The target is a tetratricopeptide repeat protein from an unclassified Wolbachia.

Target sequence: MFERVSPVFEKHYGSGHIQVAKLLVSHGGTHGDLGDHKEKKELLEQAFPIFEEHYGPDHPEVAKLLADLCEVYGTLGDHKKQQESFARAVSIFKEHQSPNHF

Starting antibody Fv, numbered sequentially along each chain: VH: EVQLVESGGGVVQPGGSLRLSCAASGFFIVLRNAHWVRQAPGKGLEWVSVIDPYEGDTYYADSVKGRFSISRDDSKNSLYLQMNSLRTEDTALYYCAKESDRRRTGDENEAKYFDVWGQGTTVTVSS VL: QSVLTQPPSASGTPGQRVTISCSGSSSNIGRSGVNWYQQLPGTAPKLLIYSNNKRASGVPDRFSGSKSGTSASLAISGLQSEDEADYYCAALESGFVWVFGGGTKLTVL

Predicted complex (target, then binder):
């Protein structure tokens, strides 16, 4: 059984709202701290399409969430999803880094 | 099977240089803040340096500023520490460590920690 | 000199409760979460406590942490021989810079 974002919060903002997605990420982190890596993955996966829609698929905030997913996939042994998340996150980070930062 | 493996340690004379490497497996250290932490023989832990993967900013302990340089190679999933102008007080076991990806609503600094450590590589600076 | 101050040693017998103090300042413990690391002989440090009082995954509930002002404490109840180790507190100093305590060697008598 899961602990998901409160029904009260979803009523206030709606289930597809970016603020709900941010709380899903935070709640996922709490589960990860407790060793509940499968629940962390599920919460991050729920948040991901909302992040993509809100920010756009190549936005740094999407890349940061991809980095979170990459780590949880690695922990759970899903190497295919891990590599896909890694490659995409690195690609976005590189495109947003200024030449002055290298 | 999450690992960090340090290498490149050795014995050098004062004023010499060494380059340490840290290779990650089972996860991607280059996506996170990554650190060097050292421990002199019989002494405690001392933080040395960090690199931010997103903006590439670097920070150093005062004891090593101007002499050490941290870097990374995304394609090799590796972290490096270039150590120049070495001194006897730099003698230590050097660990590579991953900062947590912990994000919370509110103050993110409250929940940060080192969640993965390597076993270290030994640097000895002696004449 | 460590930025955070810990007693250099502590001891207890099996079953007792031992506390280890960590004293810092407003620039570190006063505004950042405190972590505690255990280092068994010949091994890398291992996270015990983060965010002042939260246990890392797999850490028994006989380990607990607390913070008051610029000071922190690690408590080990029901002391066991396997708890013999070095213990370090740590905190962020300025967002990116970390500081450690000098370490406490715990002996189980």
């Amino acid at each position: 059984m899961f602990e998901r974002v409160s029904p009260v919060f979803e009523k206030h903002y709606g289930s597809g709202h970016i603020q709900v997605a941010k709380l899903l990420v935070s709640h996922g982190g709490t589960h990860g701290d407790l060793g509940d890596h499968k629940e962390k993955k599920e919460l991050l996966e729920q948040a991901f399409p909302i992040f993509e829609e809100h920010y756009g698929p190549d936005h740094p905030e999407v890349a940061k969430l991809l980095a979170d997913l990459c780590e949880v996939y690695g922990t759970l042994g899903d190497h295919k999803k891990q590599q896909e998340s890694f490659a995409r996150a690195v690609s976005i980070f590189k495109e947003h880094q200024s030449p002055n930062h290298f | 099977e999450v690992q960090l493996v340090e290498s490149g340690g050795g014995v050098v004379q004062p004023g010499g240089s060494l380059r340490l490497s840290c290779a990650a497996s089972g996860f991607f250290i280059v996506l996170r803040n990554a650190h060097w932490v050292r421990q002199a023989p019989g002494k405690g832990l001392e933080w040395v340096s960090v690199i931010d993967p997103y903006e590439g900013d670097t920070y150093y302990a005062d004891s090593v500023k101007g002499r050490f340089s941290i870097s990374r190679d995304d394609s090799k999933n590796s972290l490096y520490l270039q150590m120049n102008s070495l001194r006897t007080e730099d003698t230590a076991l050097y660990y590579c460590a991953k900062e947590s990806d912990r994000r919370r609503t509110g103050d993110e600094n409250e929940a940060k920690y080192f969640d993965v450590w390597g076993q270290g590589t030994t640097v000895t600076v002696s004449s | 000199q460590s930025v955070l101050t810990q007693p250099p040693s502590a001891s207890g017998t099996p079953g007792q409760r031992v506390t280890i103090s960590c004293s810092g300042s407003s620039s570190n413990i006063g505004r950042s979460g405190v972590n505690w690391y255990q280092q068994l002989p010949g091994t890398a440090p291992k996270l015990l406590i983060y965010s002042n009082n939260k246990r890392a995954s797999g850490v028994p509930d006989r380990f607990s942490g607390s913070k008051s002002g610029t000071s922190a404490s690690l408590a080990i109840s029901g002391l066991q021989s396997e708890d013999e180790a070095d213990y370090y507190c740590a905190a962020l100093e300025s967002g990116f810079v970390w500081v450690f305590g000098g370490g406490t060697k715990l002996t189980v008598l």

All structures and outcomes here are computed predictions, so real binding may differ.

Problem: Heavy-chain Phe28 rests against target Cys70, Gln82 and Phe86, Tyr113 grazes target Asp33, and Asp115 lies near the like-charged target Glu71. What does Phe28→Ile + Tyr113→Phe + Asp115→Lys do?

Solution: Predicted affinity is lower, and the starting design stays. The variant has no reliable pose, and no single substitution can be blamed.

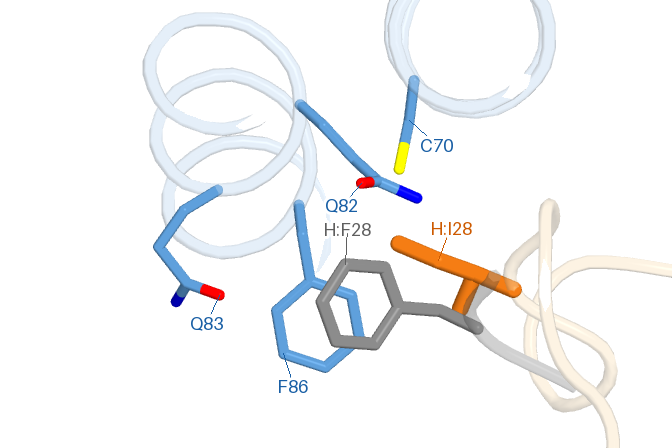
Heavy-chain Phe28→Ile, with the old side chain gray, the new one orange, and target Cys70, Gln82 and Phe86 blue. Dashes in these pictures mark polar contacts in a single prediction; the text goes by what most predictions agree on, which may be fewer bonds.

Problem: Heavy-chain Arg103 forms a salt bridge with target Asp68, and light-chain Tyr50 hydrogen-bonds to target Asp33. How does heavy-chain Phe28→Ile + heavy-chain Arg103→Ser + light-chain Tyr50→Ser fare?

Solution: It ranks worse and is dropped. Its placement is uncertain, perhaps because three contacting side chains shrink at once.

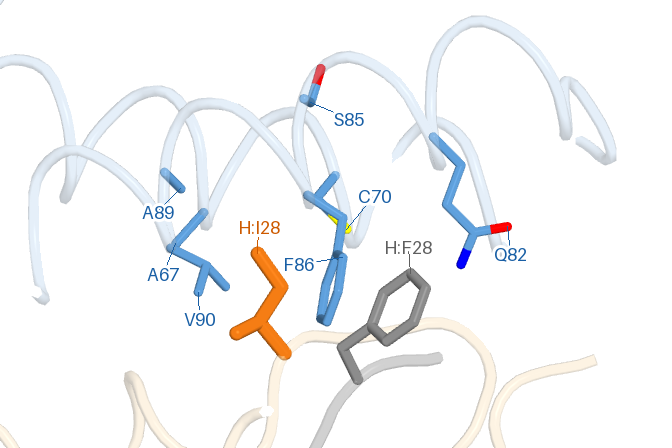
Heavy-chain Phe28→Ile beside target Cys70, Gln82 and Phe86.

Problem: Heavy-chain Leu31, in CDR-H1, nestles among Ala67, Cys70, Phe86 and Phe93 on the target's helices. What follows from Leu31→Val?

Solution: Predicted affinity is lower, so leucine stays. No dependable pose emerges, but valine is probably too short to fill this hydrophobic patch.

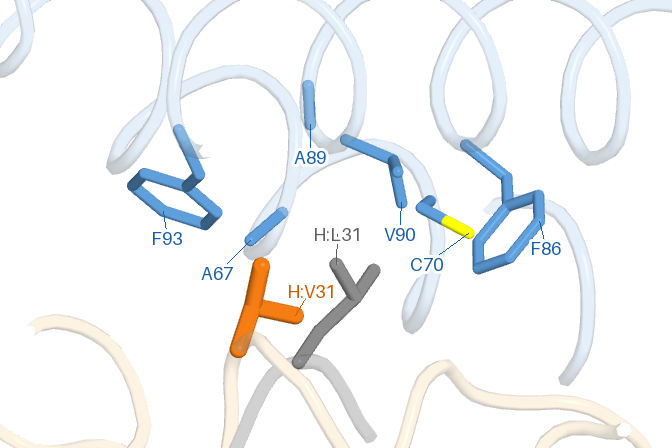
Heavy-chain Leu31→Val, overlaid on the earlier pose, with target Ala67, Cys70, Phe86 and Phe93.

Problem: Heavy-chain Tyr54, in CDR-H2, touches target Phe93 and hydrogen-bonds through its backbone to target Gln97. What does Tyr54→Trp do?

Solution: The design ranks about the same, and the substitution is not kept. Tryptophan retains both contacts and adds target Pro60, Ala63 and Lys64, while heavy-chain Thr105 reaches target Lys22. More contact need not mean higher predicted affinity.

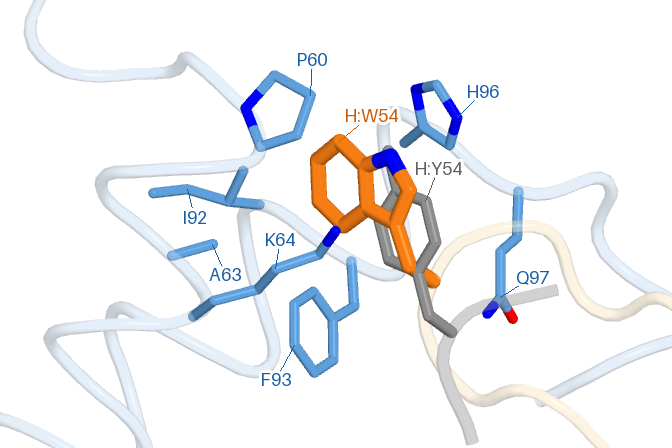
Heavy-chain Tyr54→Trp with target Pro60, Lys64, Phe93 and Gln97.

Problem: Heavy-chain Arg32 forms salt bridges with target Asp68 and Glu71, and both touches target Ala67 and hydrogen-bonds to its backbone. What happens with Arg32→Phe?

Solution: This step ranks worse and is discarded. The pose is unresolved, but a neutral ring is probably a poor partner for two carboxylates.

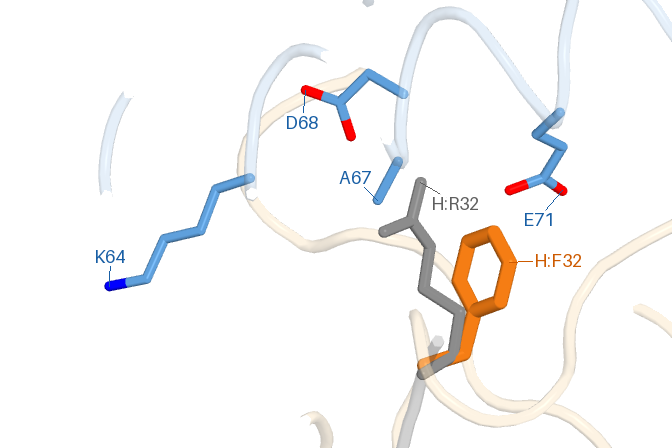
Heavy-chain Arg32→Phe, overlaid on the earlier pose, with target Ala67, Asp68 and Glu71.

Problem: In CDR-H3, heavy-chain Arg102 only brushes target Asp33, while Arg103 pairs with target Asp68. How does Arg102→Asn + Arg103→Tyr fare?

Solution: Predicted affinity is higher, making this the best design so far. Asn102 lies against target Lys64 and hydrogen-bonds to its backbone and to target Asp68. Tyr103 settles among target Val25, Phe51, Lys64 and Leu65 and hydrogen-bonds to target Glu61. Both new residues also bond to Asp68 through their backbones. Together, the packing and hydrogen bonds seem to outweigh the lost salt bridge.

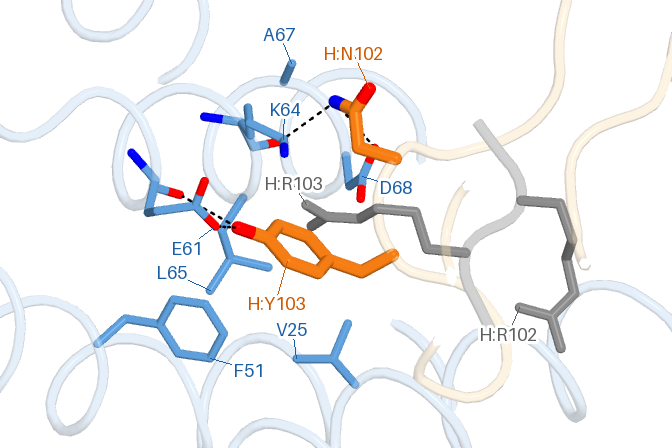
Heavy-chain Arg102→Asn + Arg103→Tyr with target Val25, Phe51, Glu61, Lys64 and Asp68.

Problem: Heavy-chain Val30 touches target Phe86, Tyr54 touches target Phe93, and Gly56 has no stable contact. What does Val30→Glu + Tyr54→Val + Gly56→Leu do?

Solution: It ranks better, and all three are carried forward. Glu30 lies against target Phe86 and Val90, Val54 against target Pro60 and Phe93, and Leu56 against target Gln97 and His101. Broader packing may explain the gain, though the credit cannot be divided.

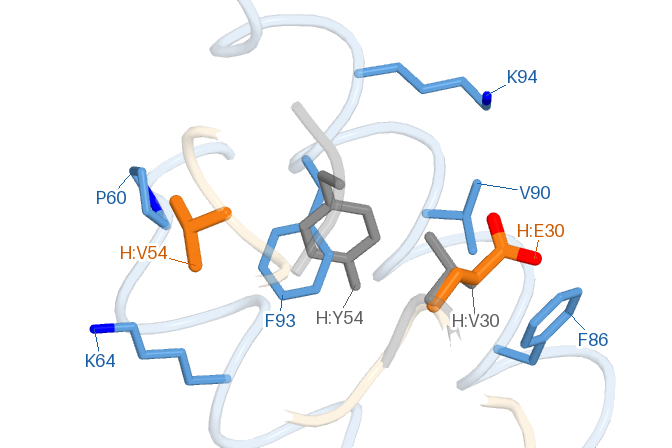
Heavy-chain Val30→Glu + Tyr54→Val, with the old binder overlaid on the new pose, beside target Pro60, Phe86, Val90 and Phe93.

Problem: Heavy-chain Phe28 still meets target Cys70, Gln82 and Phe86, and Leu56 meets target Gln97 and His101. Heavy-chain Asp101 forms a salt bridge with target Lys40 but sits near the acidic target Asp68 and Glu71. What comes of Phe28→Leu + Leu56→Ile + Asp101→Arg?

Solution: Predicted affinity is far lower, and the set is rejected. With no trustworthy pose, altered packing and a positive charge near Lys40 are only possible causes.

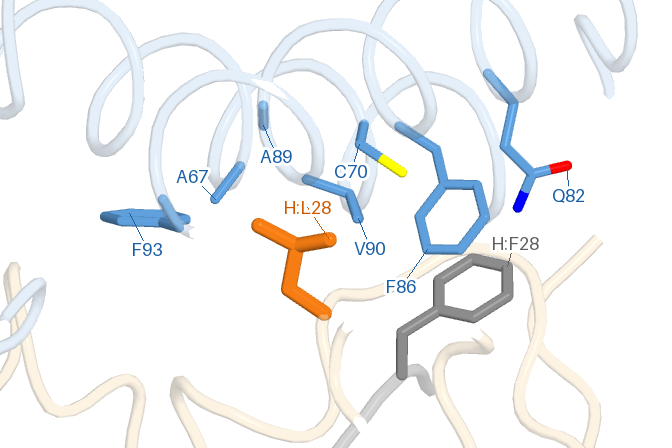
Heavy-chain Phe28→Leu with target Cys70, Gln82 and Phe86.

Problem: Heavy-chain Lys98 pairs with target Glu71, and Tyr103 fills its site by target Val25, Phe51 and Glu61. What does Lys98→Ile + Tyr103→Val do?

Solution: It ranks far worse and is dropped. The complex cannot be modelled with confidence, but isoleucine cannot form the salt bridge and valine lacks tyrosine's reach and hydroxyl, so either may contribute.

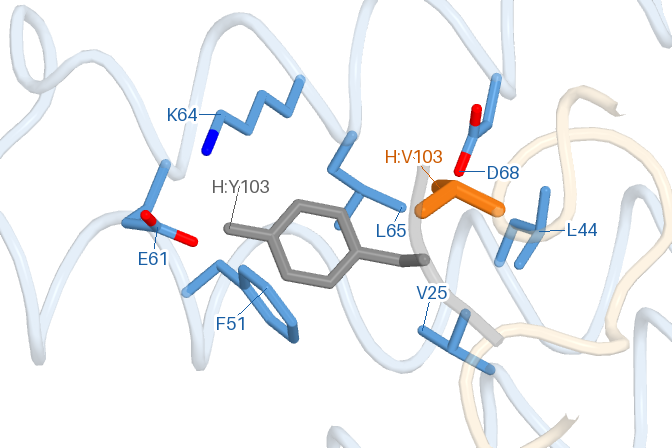
Heavy-chain Tyr103→Val, overlaid on the earlier pose, with target Val25, Phe51 and Glu61.

Problem: Heavy-chain Pro53 contacts target Phe93, and its backbone hydrogen-bonds to target Gln97. How does Pro53→Val fare?

Solution: It ranks better and becomes the best design so far. Valine keeps both contacts, and heavy-chain Leu31 now also reaches target Ala89. Removing the rigid proline ring may let the neighbouring loops settle more closely.

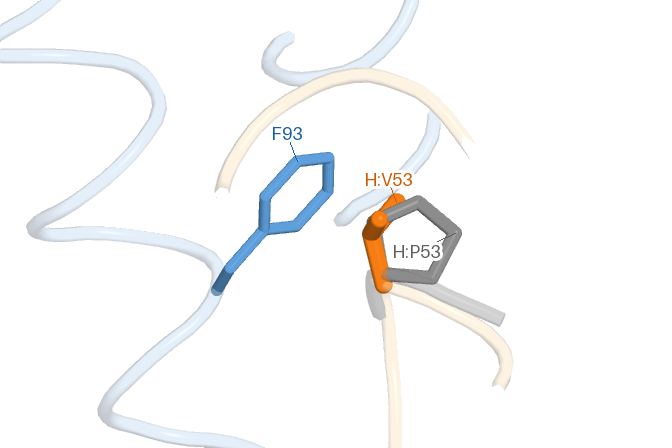
Heavy-chain Pro53→Val beside target Phe93.

Problem: Heavy-chain Arg32 pairs with target Asp68 and Glu71, Val54 touches target Phe93, and Asp101 pairs with target Lys40. What follows from Arg32→Ser + Val54→Leu + Asp101→Ser?

Solution: Predicted affinity is far lower, so none is kept. Ser32 makes no lasting contact, Leu54 still touches target Phe93, and Ser101 hydrogen-bonds to target Asp68. The lost salt bridges are a likely cause, in keeping with Arg32→Phe.

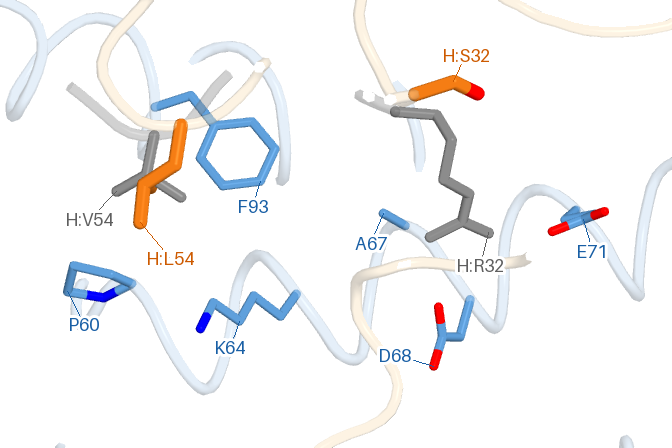
Heavy-chain Arg32→Ser + Val54→Leu with target Asp68, Glu71 and Phe93.

Problem: Heavy-chain Asp57 has no stable contact, while Tyr103 combines packing with hydrogen bonds to target Glu61. What does Asp57→Leu + Tyr103→Trp do?

Solution: The pair ranks far worse and is discarded. Leu57 finds no partner. Trp103 lies against target Val25, Gly29 and Asp68, giving up Phe51 and the bonds to Glu61. The larger ring probably fits poorly, although this step does not isolate it.

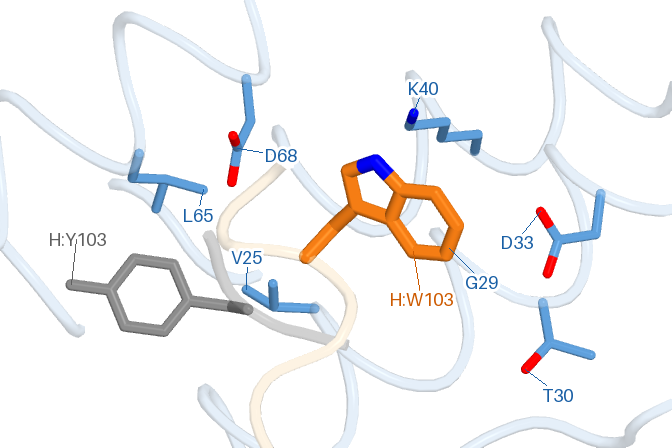
Heavy-chain Tyr103→Trp with target Val25, Gly29 and Asp68.

Problem: Light-chain Ser57, in CDR-L2, hydrogen-bonds to the backbone of target Asp33. What happens with Ser57→Tyr?

Solution: Predicted affinity is about unchanged, and serine stays. Tyrosine swaps the hydrogen bond for packing against target Asp33 and Leu34, apparently an even trade.

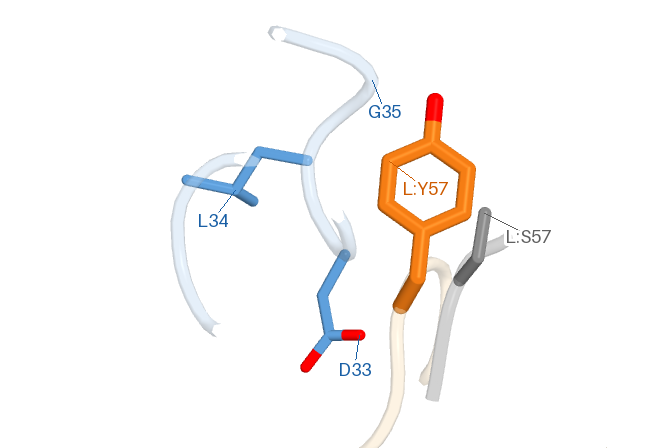
Light-chain Ser57→Tyr beside target Asp33 and Leu34.

Problem: Heavy-chain Leu56 leans on target Gln97. How does Leu56→Thr fare?

Solution: It ranks worse, so leucine remains. Threonine still touches Gln97, and heavy-chain Tyr103 regains a backbone bond to target Asp68, so the contacts do not explain the loss. Leucine's larger nonpolar surface may matter.

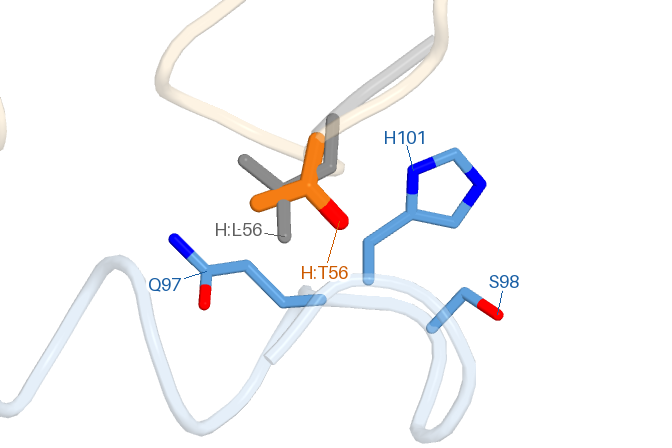
Heavy-chain Leu56→Thr with target Gln97 and His101.

Problem: Light-chain Gly95, in CDR-L3, has no persistent contact with the target. What does Gly95→Glu do?

Solution: The ranking is much the same, and glycine stays. Glutamate makes no stable contact either, which probably explains why.

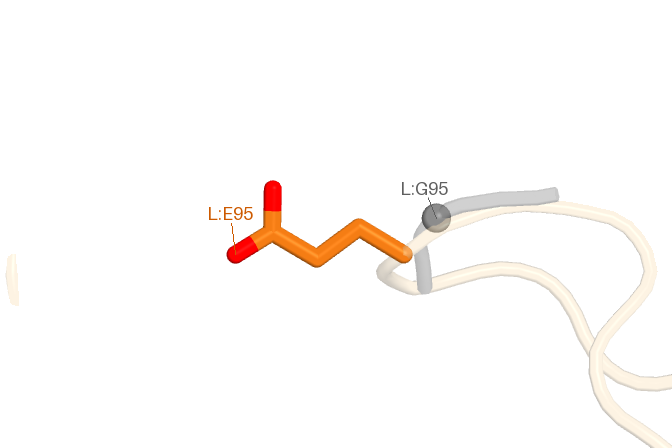
Light-chain Gly95→Glu, with no target residue near enough to draw.

Problem: Heavy-chain Lys98 forms a salt bridge with target Glu71. What comes of Lys98→His alone?

Solution: Predicted affinity is far lower, and lysine is retained. Histidine does not engage the target, and heavy-chain Asp101 stops touching target Asp68. Being shorter and mostly neutral, histidine probably cannot replace lysine's charge, which also fits the step containing Lys98→Ile.

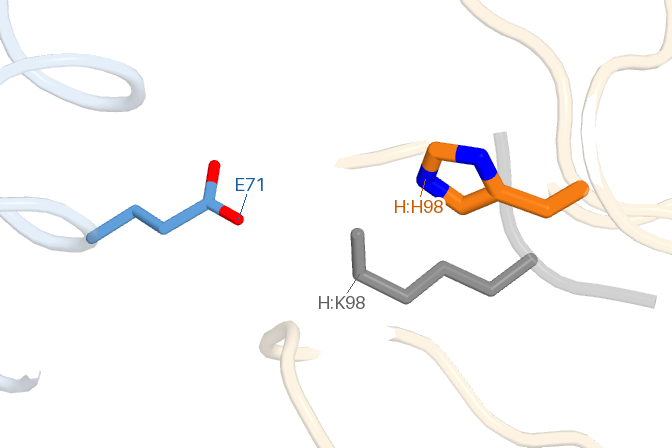
Heavy-chain Lys98→His beside target Glu71.

Problem: Heavy-chain Ile29 sits in CDR-H1 without a stable target contact. What does Ile29→Val do?

Solution: Predicted affinity is higher, giving a new best design so far. Valine has no target partner either, but heavy-chain Phe27 now touches target Glu71, and Tyr103 reaches target Lys22. Heavy-chain Asp101 no longer presses on target Asp68, and Asp115 is no longer close to target Glu71. The effect is probably indirect, through a shift in the loops.

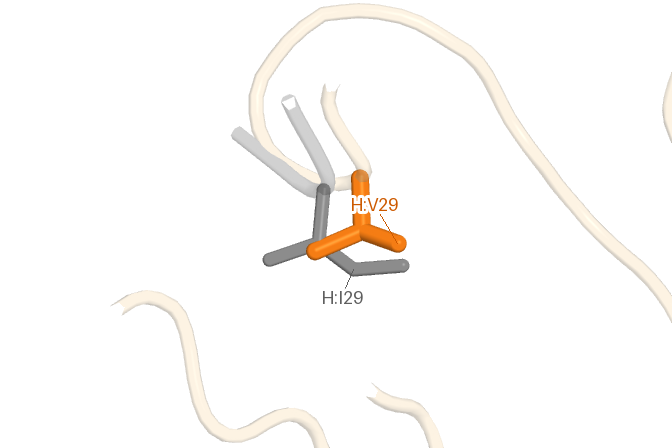
Heavy-chain Ile29→Val, with no target residue near enough to draw.

Problem: Heavy-chain Phe28 rests on target Cys70 and Phe86, Leu56 touches target Gln97, and Tyr113 skims target Asp33. How does Phe28→Met + Leu56→Ser + Tyr113→Asn fare?

Solution: It ranks far worse and is dropped. Met28 keeps only target Phe86, Ser56 touches and hydrogen-bonds to target Gln97, and Asn113 has no partner. Elsewhere, heavy-chain Phe27 leaves target Glu71, Val54 loses its bond to target Gln97, and Asp101 loses target Lys40. Thinner packing may unsettle the wider interface, but the blame cannot be assigned.

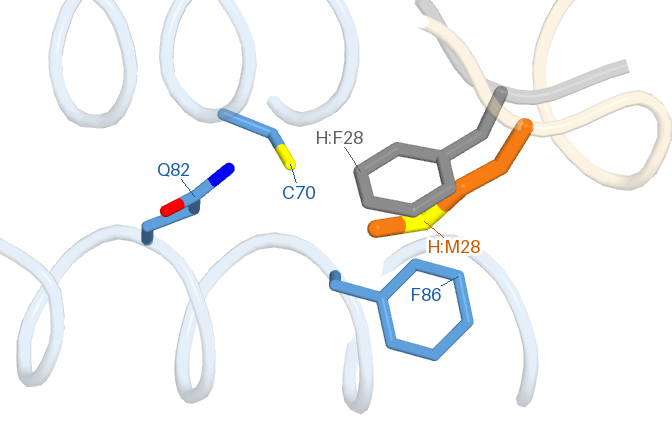
Heavy-chain Phe28→Met with target Cys70, Gln82 and Phe86.

The overall best design ranks far better than the start and has a confidently predicted interface. It carries heavy-chain Ile29→Val + Val30→Glu + Pro53→Val + Tyr54→Val + Gly56→Leu + Arg102→Asn + Arg103→Tyr.

Final sequence: VH: EVQLVESGGGVVQPGGSLRLSCAASGFFVELRNAHWVRQAPGKGLEWVSVIDVVELDTYYADSVKGRFSISRDDSKNSLYLQMNSLRTEDTALYYCAKESDNYRTGDENEAKYFDVWGQGTTVTVSS VL: QSVLTQPPSASGTPGQRVTISCSGSSSNIGRSGVNWYQQLPGTAPKLLIYSNNKRASGVPDRFSGSKSGTSASLAISGLQSEDEADYYCAALESGFVWVFGGGTKLTVL

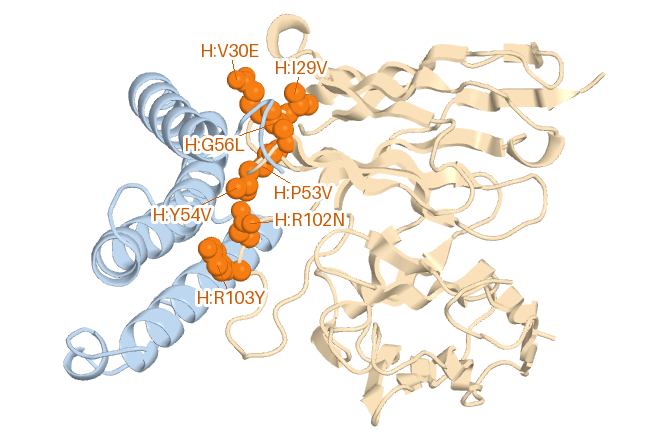
The final complex, with the target pale blue, the binder pale orange, and side chains that differ from the start as orange spheres.

The predictions favor a binder whose heavy chain covers the target's hydrophobic patch at Cys70, Phe86 and Phe93. Heavy-chain position 31 prefers leucine to the shorter valine. Phe28 appears worth keeping, although it is only ever replaced alongside other residues. Valine is favored at heavy-chain positions 29 and 53, probably for loop shape, and leucine over threonine at 56, while 54 accepts several sizes of side chain.

Opposite target Asp68 and Glu71, the predictions favor long, positive side chains at heavy-chain positions 32 and 98, though the Lys98 salt bridge is not among the final model's contacts. In CDR-H3 they favor Asn102 with Tyr103, which together hydrogen-bond to target Asp68 and Glu61 and set a ring against target Val25 and Phe51. They argue against removing the charges at 32 and 98 and, less directly, against valine or tryptophan at 103. The light-chain substitutions tried alone offer no predicted gain.